User: What surface does this antibody Fv cover on its target, a DUF1798 domain-containing protein from Bacillaceae?

Target: MKAKILENSEKLLYITDECVRRFENDSKKKEDVDFFHEVKPAFEDAMKVMSEWKRDVLAWRDEAKPKYLFPAQIDSAEENFEQLVLQSFYKDSKAIRFKNMKQSIDYTIETVMDRLEAHSSLQ

Starting Fv: VH: QVQLVQSGAEVKKPGASVKVSCKASGYTFTDYDINWMRQAPGQGLEWMGWIDPSDGETTYADKFQGRVTFTLDTSISTAYMELSRLRSDDTAVYYCARPDEEFYPPLAYWGQGTLVTVSS VL: DVVMTQSPLSLPVTLGQPASISCRSSQSLSRSGGSIPLHWYLQKPGQSPQLLIYLGSIRASGVPDRFSGSGSGTDFTLKISRVEAEDVGVYYCMQDLDLLFTFGQGTKLEIK

Here is the predicted structure of the unmutated complex.
């Protein structure tokens, strides 16, 4: 469980980085976006990783009771991640809000990774 | 609307104890930890520790270990801080605070503060 | 513990002029993903502290865009592009890299 959470945490950090690269380099006006061939496959792949991560993190959190890690924080990260992935395809998204959203998602993911390391040190 | 409302000012003698309350509203009390800070007159902020309302687990800053106790009454969404064996340098405003819901753990919601005066 | 050192401790500023506050940590606040566990608070006279900037650079809700945060590693800066009367108060940085939070000493901003 913990090894899988760590693996998916790293995948999610990679995906948020790719969302920033896509937004900056490849985003398009709404009328030019190919939703079914471009957006939908990327979104479904990303959300599969996020859903698996959230399920495993919440289950681990309920057992291990790590400090400073609350269910509402995890739920917010999933919601922001969903929006980040979708908005990364569209040029008319606000750049500052996009970057702030990315930073908030990464902060939560890294908090989970830090708690996993601390919990492992305690056995 | 998230709100933390603290008990009123206290005047105590050295050697006594004080118990400050912090009543939470506008959110699910067990979802977020409650942090305690203090601020002596003309001084900066000092973190005292936190309590998890879901299970009562506490962490105390080393300086206060053995003198401070955090407790809860979840039925009224209230956290308590008790500081014992008071000294004159414990005179301070005491604050409770809760983390931001999105950017944990920055302390986004603060109580109004409770002045505790310790004098002979 | 991580020690946070602010400078200056007292900052008199003329209305409409810029202000800059420095915060330095005793150890790096870097994380592997690049997030920054450093936050800024403002305590106005007679009030509780309020969150101003979090994660190094993100303005809290309702904070004007004349406030900006920057920095990494051990060195962090809060800037006010044009000081207004309502900006008077004490500014604190706070780190949360570990479970033990620490505040800087505070910087008192005053109007000359």
């Amino acid at each position: 469980m913990k090894a899988k959470i760590l693996e998916n945490s790293e995948k999610l950090l990679y995906i948020t980085d790719e969302c920033v690269r896509r937004f900056e380099n490849d985003s398009k006006k709404k009328e030019d976006v190919d939703f079914f061939h471009e957006v939908k496959p990327a979104f479904e792949d990303a959300m599969k990783v996020m859903s698996e991560w959230k399920r495993d993190v919440l289950a681990w959190r309920d057992e291990a009771k790590p400090k400073y890690l609350f269910p509402a924080q995890i739920d917010s990260a999933e919601e922001n991640f969903e929006q980040l992935v979708l908005q990364s395809f569209y040029k008319d998204s606000k750049a500052i809000r996009f970057k702030n959203m990315k930073q908030s998602i990464d902060y939560t993911i890294e908090t989970v990774m830090d708690r996993l390391e601390a919990h492992s040190s305690l056995q | 609307q998230v709100q933390l409302v603290q008990s009123g000012a206290e005047v105590k003698k050295p050697g006594a104890s004080v118990k400050v309350s912090c009543k939470a509203s506008g959110y699910t009390f067990t979802d977020y930890d409650i942090n305690w800070m203090r601020q002596a007159p003309g001084q900066g902020l000092e973190w005292m520790g936190w309590i998890d309302p879901s299970d009562g687990e506490t962490t105390y800053a080393d300086k206060f270990q053995g003198r401070v106790t955090f407790t809860l009454d979840t039925s009224i969404s209230t956290a308590y801080m008790e500081l014992s064996r008071l000294r004159s340098d414990d005179t301070a405003v005491y604050y409770c605070a809760r983390p931001d819901e999105e950017f944990y753990p920055p302390l986004a919601y603060w109580g109004q503060g409770t002045l505790v005066t310790v004098s002979s | 513990d991580v020690v946070m050192t602010q400078s200056p401790l007292s900052l008199p500023v003329t209305l409409g002029q810029p202000a800059s506050i420095s915060c330095r940590s005793s150890q790096s606040l870097s994380r592997s993903g690049g997030s920054i566990p450093l936050h800024w608070y403002l305590q106005k006279p007679g009030q509780s502290p309020q969150l101003l900037i979090y994660l190094g650079s993100i303005r809290a809700s309702g904070v004007p865009d004349r406030f900006s945060g920057s920095g990494s590693g051990t060195d962090f800066t809060l800037k006010i592009s044009r000081v207004e009367a309502e900006d008077v108060g004490v500014y604190y940085c706070m780190q949360d890299l570990d479970l033990l939070f620490t505040f800087g000493q505070g910087t008192k901003l005053e109007i000359k």

Reply: It covers a loop bearing K67, Y68 and F70, and a neighbouring helical face that includes Y107, E110 and D114. All structures and binding outcomes here are computed, not measured. Binder residues are marked HC (heavy chain) or LC (light chain), and unmarked residues are the target's. Numbering is sequential along each chain.

User: What's the likely effect of T to A at HC position 59?

Reply: Likely no real change. HC T59, in CDR-H2, hydrogen bonds to K67, while alanine makes no lasting contact, so that bond seems dispensable. The starting Fv remains the template, the best design so far.

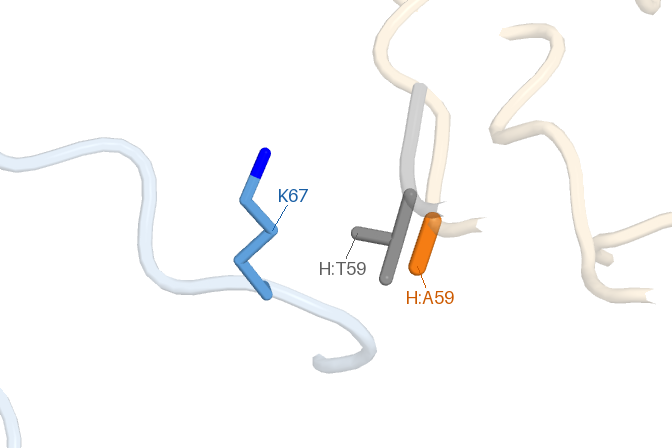
T to A at HC position 59 beside target K67, with the old side chain gray, the new one orange and the target blue. These views use one predicted model apiece and draw its polar contacts as dashes; a bond that most other predictions lack is treated as absent in the text.

User: Does D to W at HC position 31, with T to L at HC position 58, reduce binding?

Reply: Yes, predicted binding falls, and neither is kept. HC D31 in CDR-H1 only grazes F70, as HC T58 in CDR-H2 does K67. The candidate cannot be placed reliably on the target, so contacts cannot tell us which substitution hurts.

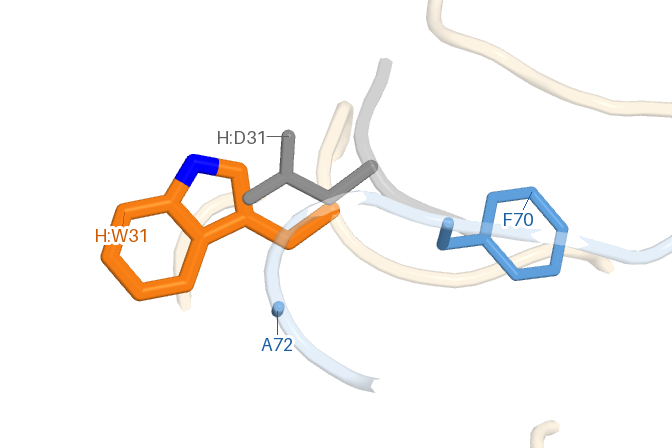
D to W at HC position 31, with target F70 and A72.

User: Tell me if D to W at HC position 55 compromises binding.

Reply: It doesn't; it is predicted to strengthen it. The CDR-H2 aspartate hardly reaches K65, whereas tryptophan lies against R61 and K65. Its broad ring plausibly suits the long hydrocarbon stems of these basic residues. This candidate becomes the template.

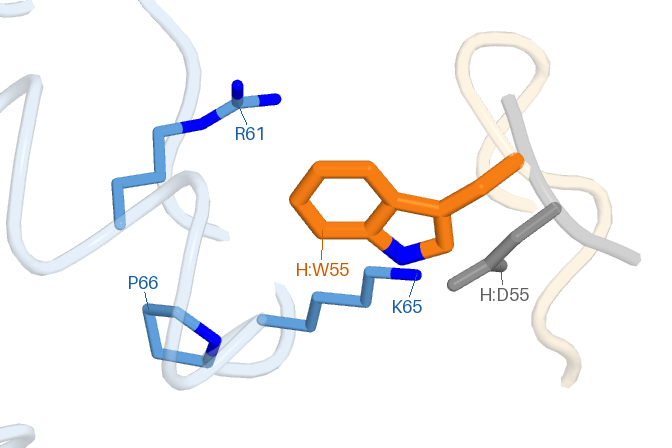
D to W at HC position 55, with target R61, K65 and P66.

User: Suppose D to E at LC position 96 is introduced. What happens to binding?

Reply: It is expected to weaken, so the template stands. This CDR-L3 residue keeps its hydrogen bond to Y107 and adds packing there, but backbone bonds from LC S32 to E110 and LC I36 to Q103 disappear. In this setting, the longer side chain may displace CDR-L1.

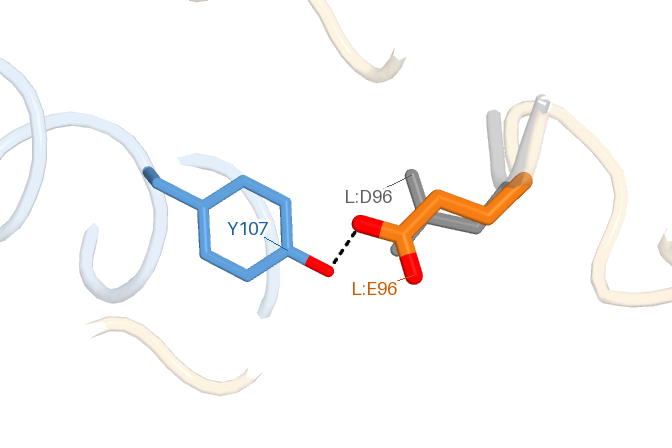
D to E at LC position 96, with target Y107.

User: With P to L at LC position 37, does the Fv hold on as well as before?

Reply: Yes, and even better in the prediction. Proline in CDR-L1 scarcely meets Y107, while leucine rests against it, probably covering the ring more fully. LC R31 also shifts toward Y107 and T111, although some of the loop's bonds to E110 are lost. LC L37 joins the template.

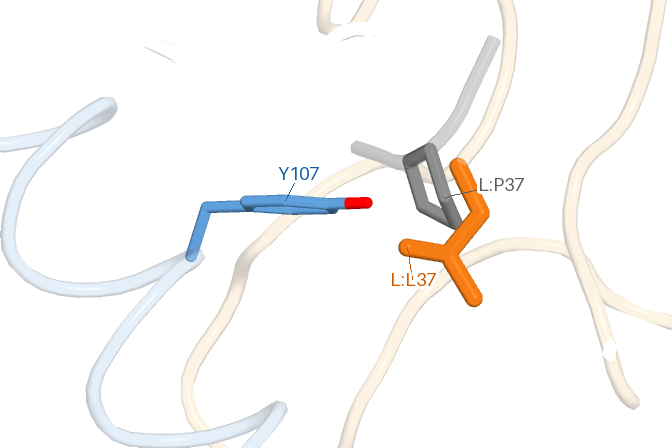
P to L at LC position 37, with target Y107.

User: What is the net effect of F to G at HC position 103?

Reply: No net effect is predicted, and the template stays. The CDR-H3 phenylalanine sits against S104, whereas glycine only brushes Q73 and Y107. HC P99 gains contact with F70 as HC Y104 leaves Q73, so gains and losses may cancel.

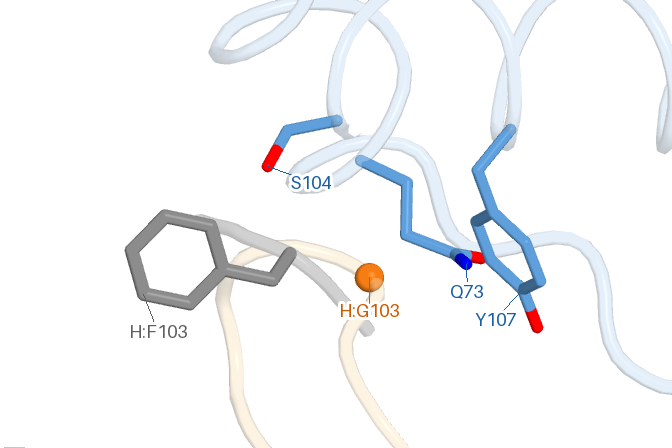
F to G at HC position 103, with target Q73, S104 and Y107.

User: What's the likely effect of combining F to G at HC position 103 with D to E at LC position 96?

Reply: A large predicted gain, and both enter the template. HC G103 gives up the ring's contact with S104, and LC E96 adds packing to its hydrogen bond with Y107. HC Y32 and HC P99 now meet F70, and HC N35 bonds to Y68, though HC W55 leaves R61.

Glycine alone is neutral, and glutamate alone is a loss on the earlier template lacking LC L37. Perhaps removing the bulky ring lets the interface settle in a way that accommodates the longer acid.

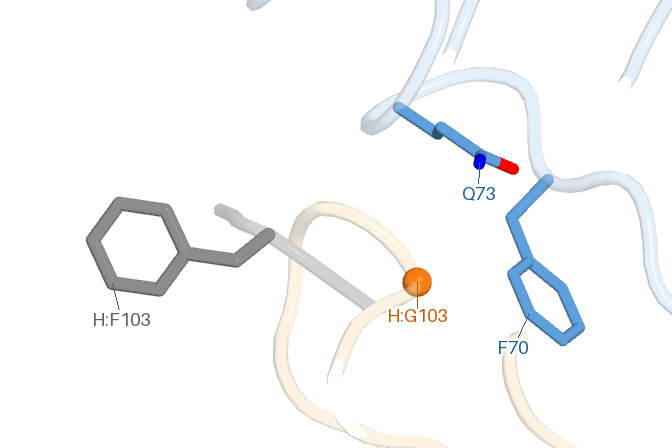
F to G at HC position 103, with the old binder laid onto the new pose beside target F70 and Q73.

User: Does W to D at HC position 55, with E to M at LC position 96, reduce binding?

Reply: Yes, computed binding drops sharply, and both are discarded. HC D55 trades packing against K65 for a salt bridge to K67. LC M96 still touches Y107 but loses the hydrogen bond, and HC W50 and HC P106 lose interactions with Y68. The new charge pairing apparently cannot compensate, though neither substitution can take the blame alone.

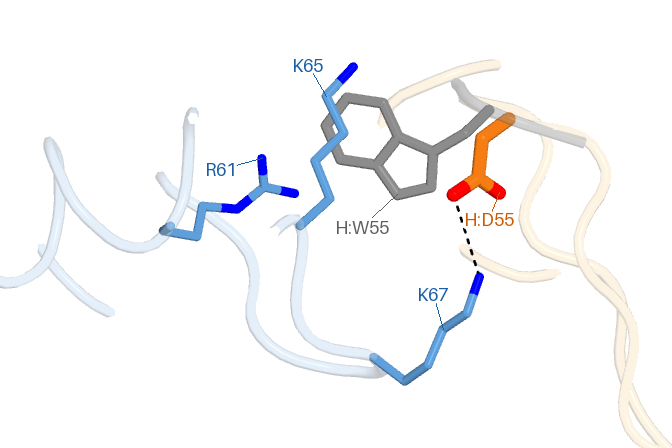
W to D at HC position 55, with target R61, K65 and K67.

User: Tell me if E to D at HC position 57 compromises binding.

Reply: No, modelled binding is intact. The CDR-H2 glutamate lies along K67 and forms a salt bridge with it, while the shorter aspartate has no stable contact. That bridge seems to add little, as is common where water competes for charges. The template is unchanged.

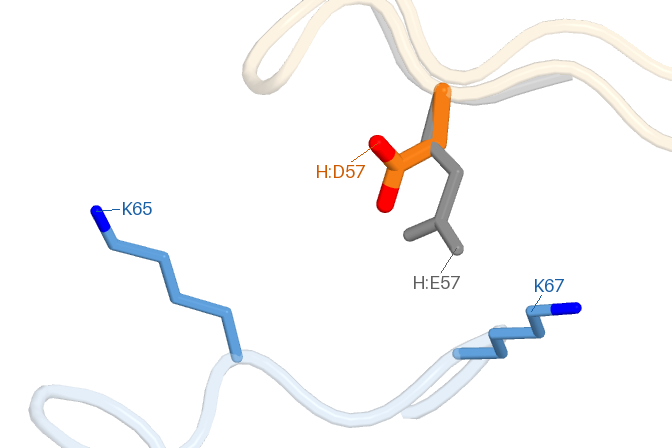
E to D at HC position 57, with target K65 and K67.

User: Suppose S to R at LC position 35 and L to K at LC position 99 are introduced. What happens?

Reply: Binding is predicted to weaken greatly, so neither is kept. LC S35 in CDR-L1 touches Y107 and hydrogen bonds to E110, while LC L99 in CDR-L3 nestles among K67, Y68 and R115. No dependable arrangement emerges for this candidate, so crowding by arginine and repulsion of lysine by its basic neighbours are only guesses.

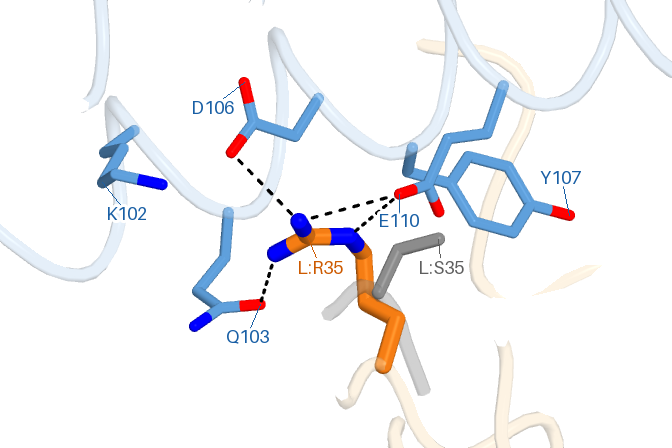
S to R at LC position 35, with target K102, Q103, D106, Y107 and E110.

User: With S to N at LC position 35, does the Fv hold on as well as before?

Reply: No, it is predicted to hold on far less well. Asparagine retains contact with Y107 and a side-chain bond to E110, and adds a bond to the backbone of Q103. However, its own backbone bond to E110 goes, along with those from LC S32 and LC G34. The small serine probably lets the loop close around E110, and it stays.

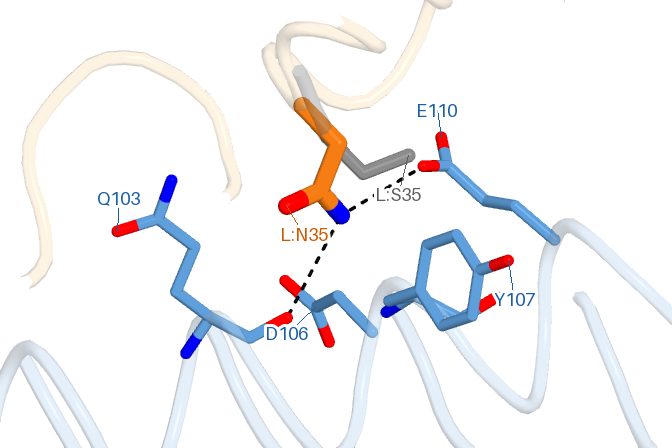
S to N at LC position 35, with target Q103, D106, Y107 and E110.

User: What is the net effect of E to I at LC position 96?

Reply: A large net loss in predicted binding, so glutamate stays. Isoleucine lies against Y107 but cannot hydrogen bond to it, and LC S32 and LC G34 lose their bonds to E110. This suggests that hydrophobic contact alone is not enough here, which also fits the methionine candidate.

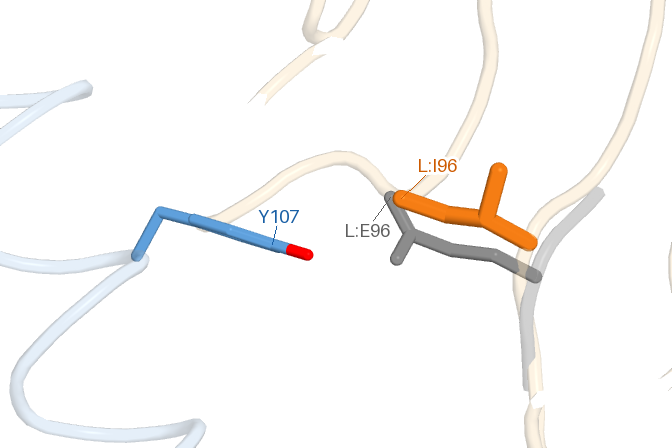
E to I at LC position 96, with target Y107.

User: What's the likely effect of W to F at HC position 50?

Reply: A gain in binding is expected. The CDR-H2 tryptophan contacts K67 and Y68, while phenylalanine keeps only Y68, and the backbone of HC G103 gains a hydrogen bond to Y107. The smaller ring may let the heavy chain seat more closely. HC F50 enters the template.

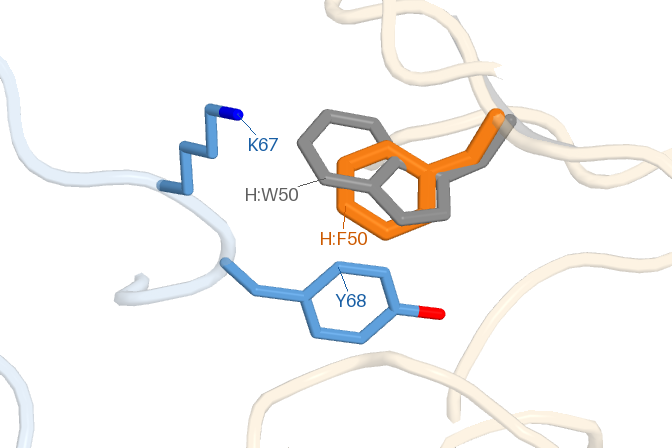
W to F at HC position 50, with target K67 and Y68.

User: Does E to D at HC position 102 reduce binding?

Reply: No, predicted binding holds. Either acid in this CDR-H3 position hydrogen bonds to S76 and, through its backbone, to Q73. Aspartate loses the packing against S76, and HC Y104 loses its bond to S104, apparently at little cost. The template keeps glutamate.

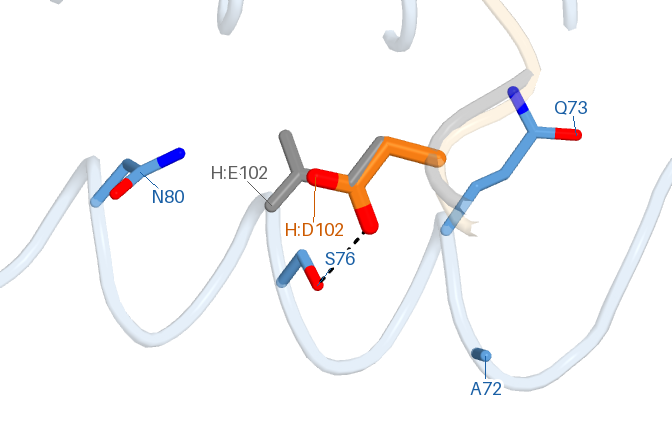
E to D at HC position 102, with target A72, Q73, S76 and N80.

User: Tell me if R to H at LC position 31 compromises binding.

Reply: Yes, severely, by the prediction. The CDR-L1 arginine forms a salt bridge with D114 and hydrogen bonds to T111 and the backbone of Y107. Histidine still touches E110 and hydrogen bonds to D114, but loses those other links. It probably lacks both the reach and the charge, and arginine stays.

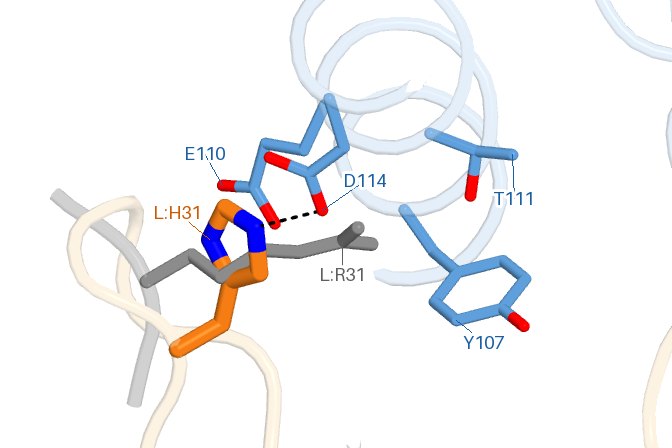
R to H at LC position 31, with target Y107, E110, T111 and D114.

User: Suppose Y to F at HC position 32 and N to Q at HC position 35 are introduced. What happens?

Reply: Binding is expected to weaken, and neither is adopted. Locally, CDR-H1 changes little: HC F32 keeps F70 and adds A72, and HC Q35 still bonds to Y68. Yet HC E102 loses its bonds to Q73 and S76, and HC G103 its bond to Y107. Either substitution, or both, may nudge CDR-H3 out of place.

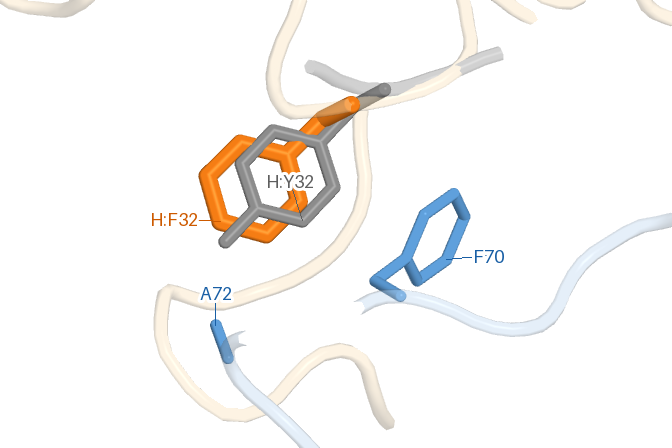
Y to F at HC position 32, with target F70 and A72.

User: Which design is best overall?

Reply: It is the template carrying HC F50, HC W55, HC G103, LC L37 and LC E96. It is predicted to bind far better than the starting Fv, and its interface is modelled with confidence.

Final Fv: VH: QVQLVQSGAEVKKPGASVKVSCKASGYTFTDYDINWMRQAPGQGLEWMGFIDPSWGETTYADKFQGRVTFTLDTSISTAYMELSRLRSDDTAVYYCARPDEEGYPPLAYWGQGTLVTVSS VL: DVVMTQSPLSLPVTLGQPASISCRSSQSLSRSGGSILLHWYLQKPGQSPQLLIYLGSIRASGVPDRFSGSGSGTDFTLKISRVEAEDVGVYYCMQELDLLFTFGQGTKLEIK

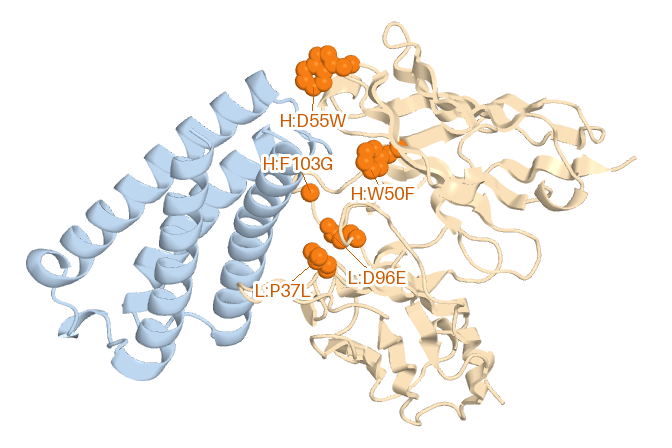
The final complex, with the target pale blue, the binder pale orange and the side chains that differ from the start as orange spheres.

User: What does this target want from a binder?

Reply: The predictions favor a close fit around its aromatic residues. Y107 suits a hydrophobic leucine at LC position 37 and a hydrogen-bonding acid at LC position 96, with glutamate favored when glycine occupies HC position 103. Y68 suits phenylalanine over tryptophan at HC position 50, while HC Y32, HC D33 and HC P99 cover F70.

Around that core, they favor a small serine at LC position 35 beside E110, a long, positive arginine at LC position 31 for D114, and a broad ring at HC position 55 against K65. Polar contacts with K67 appear to matter little, and either acid serves at HC position 102.

They disfavor enlarging LC S35, replacing LC R31 with histidine and putting a nonpolar side chain at LC position 96. Even conservative substitutions call for caution when they keep their own contacts but disturb the hydrogen bonds of a neighbouring loop.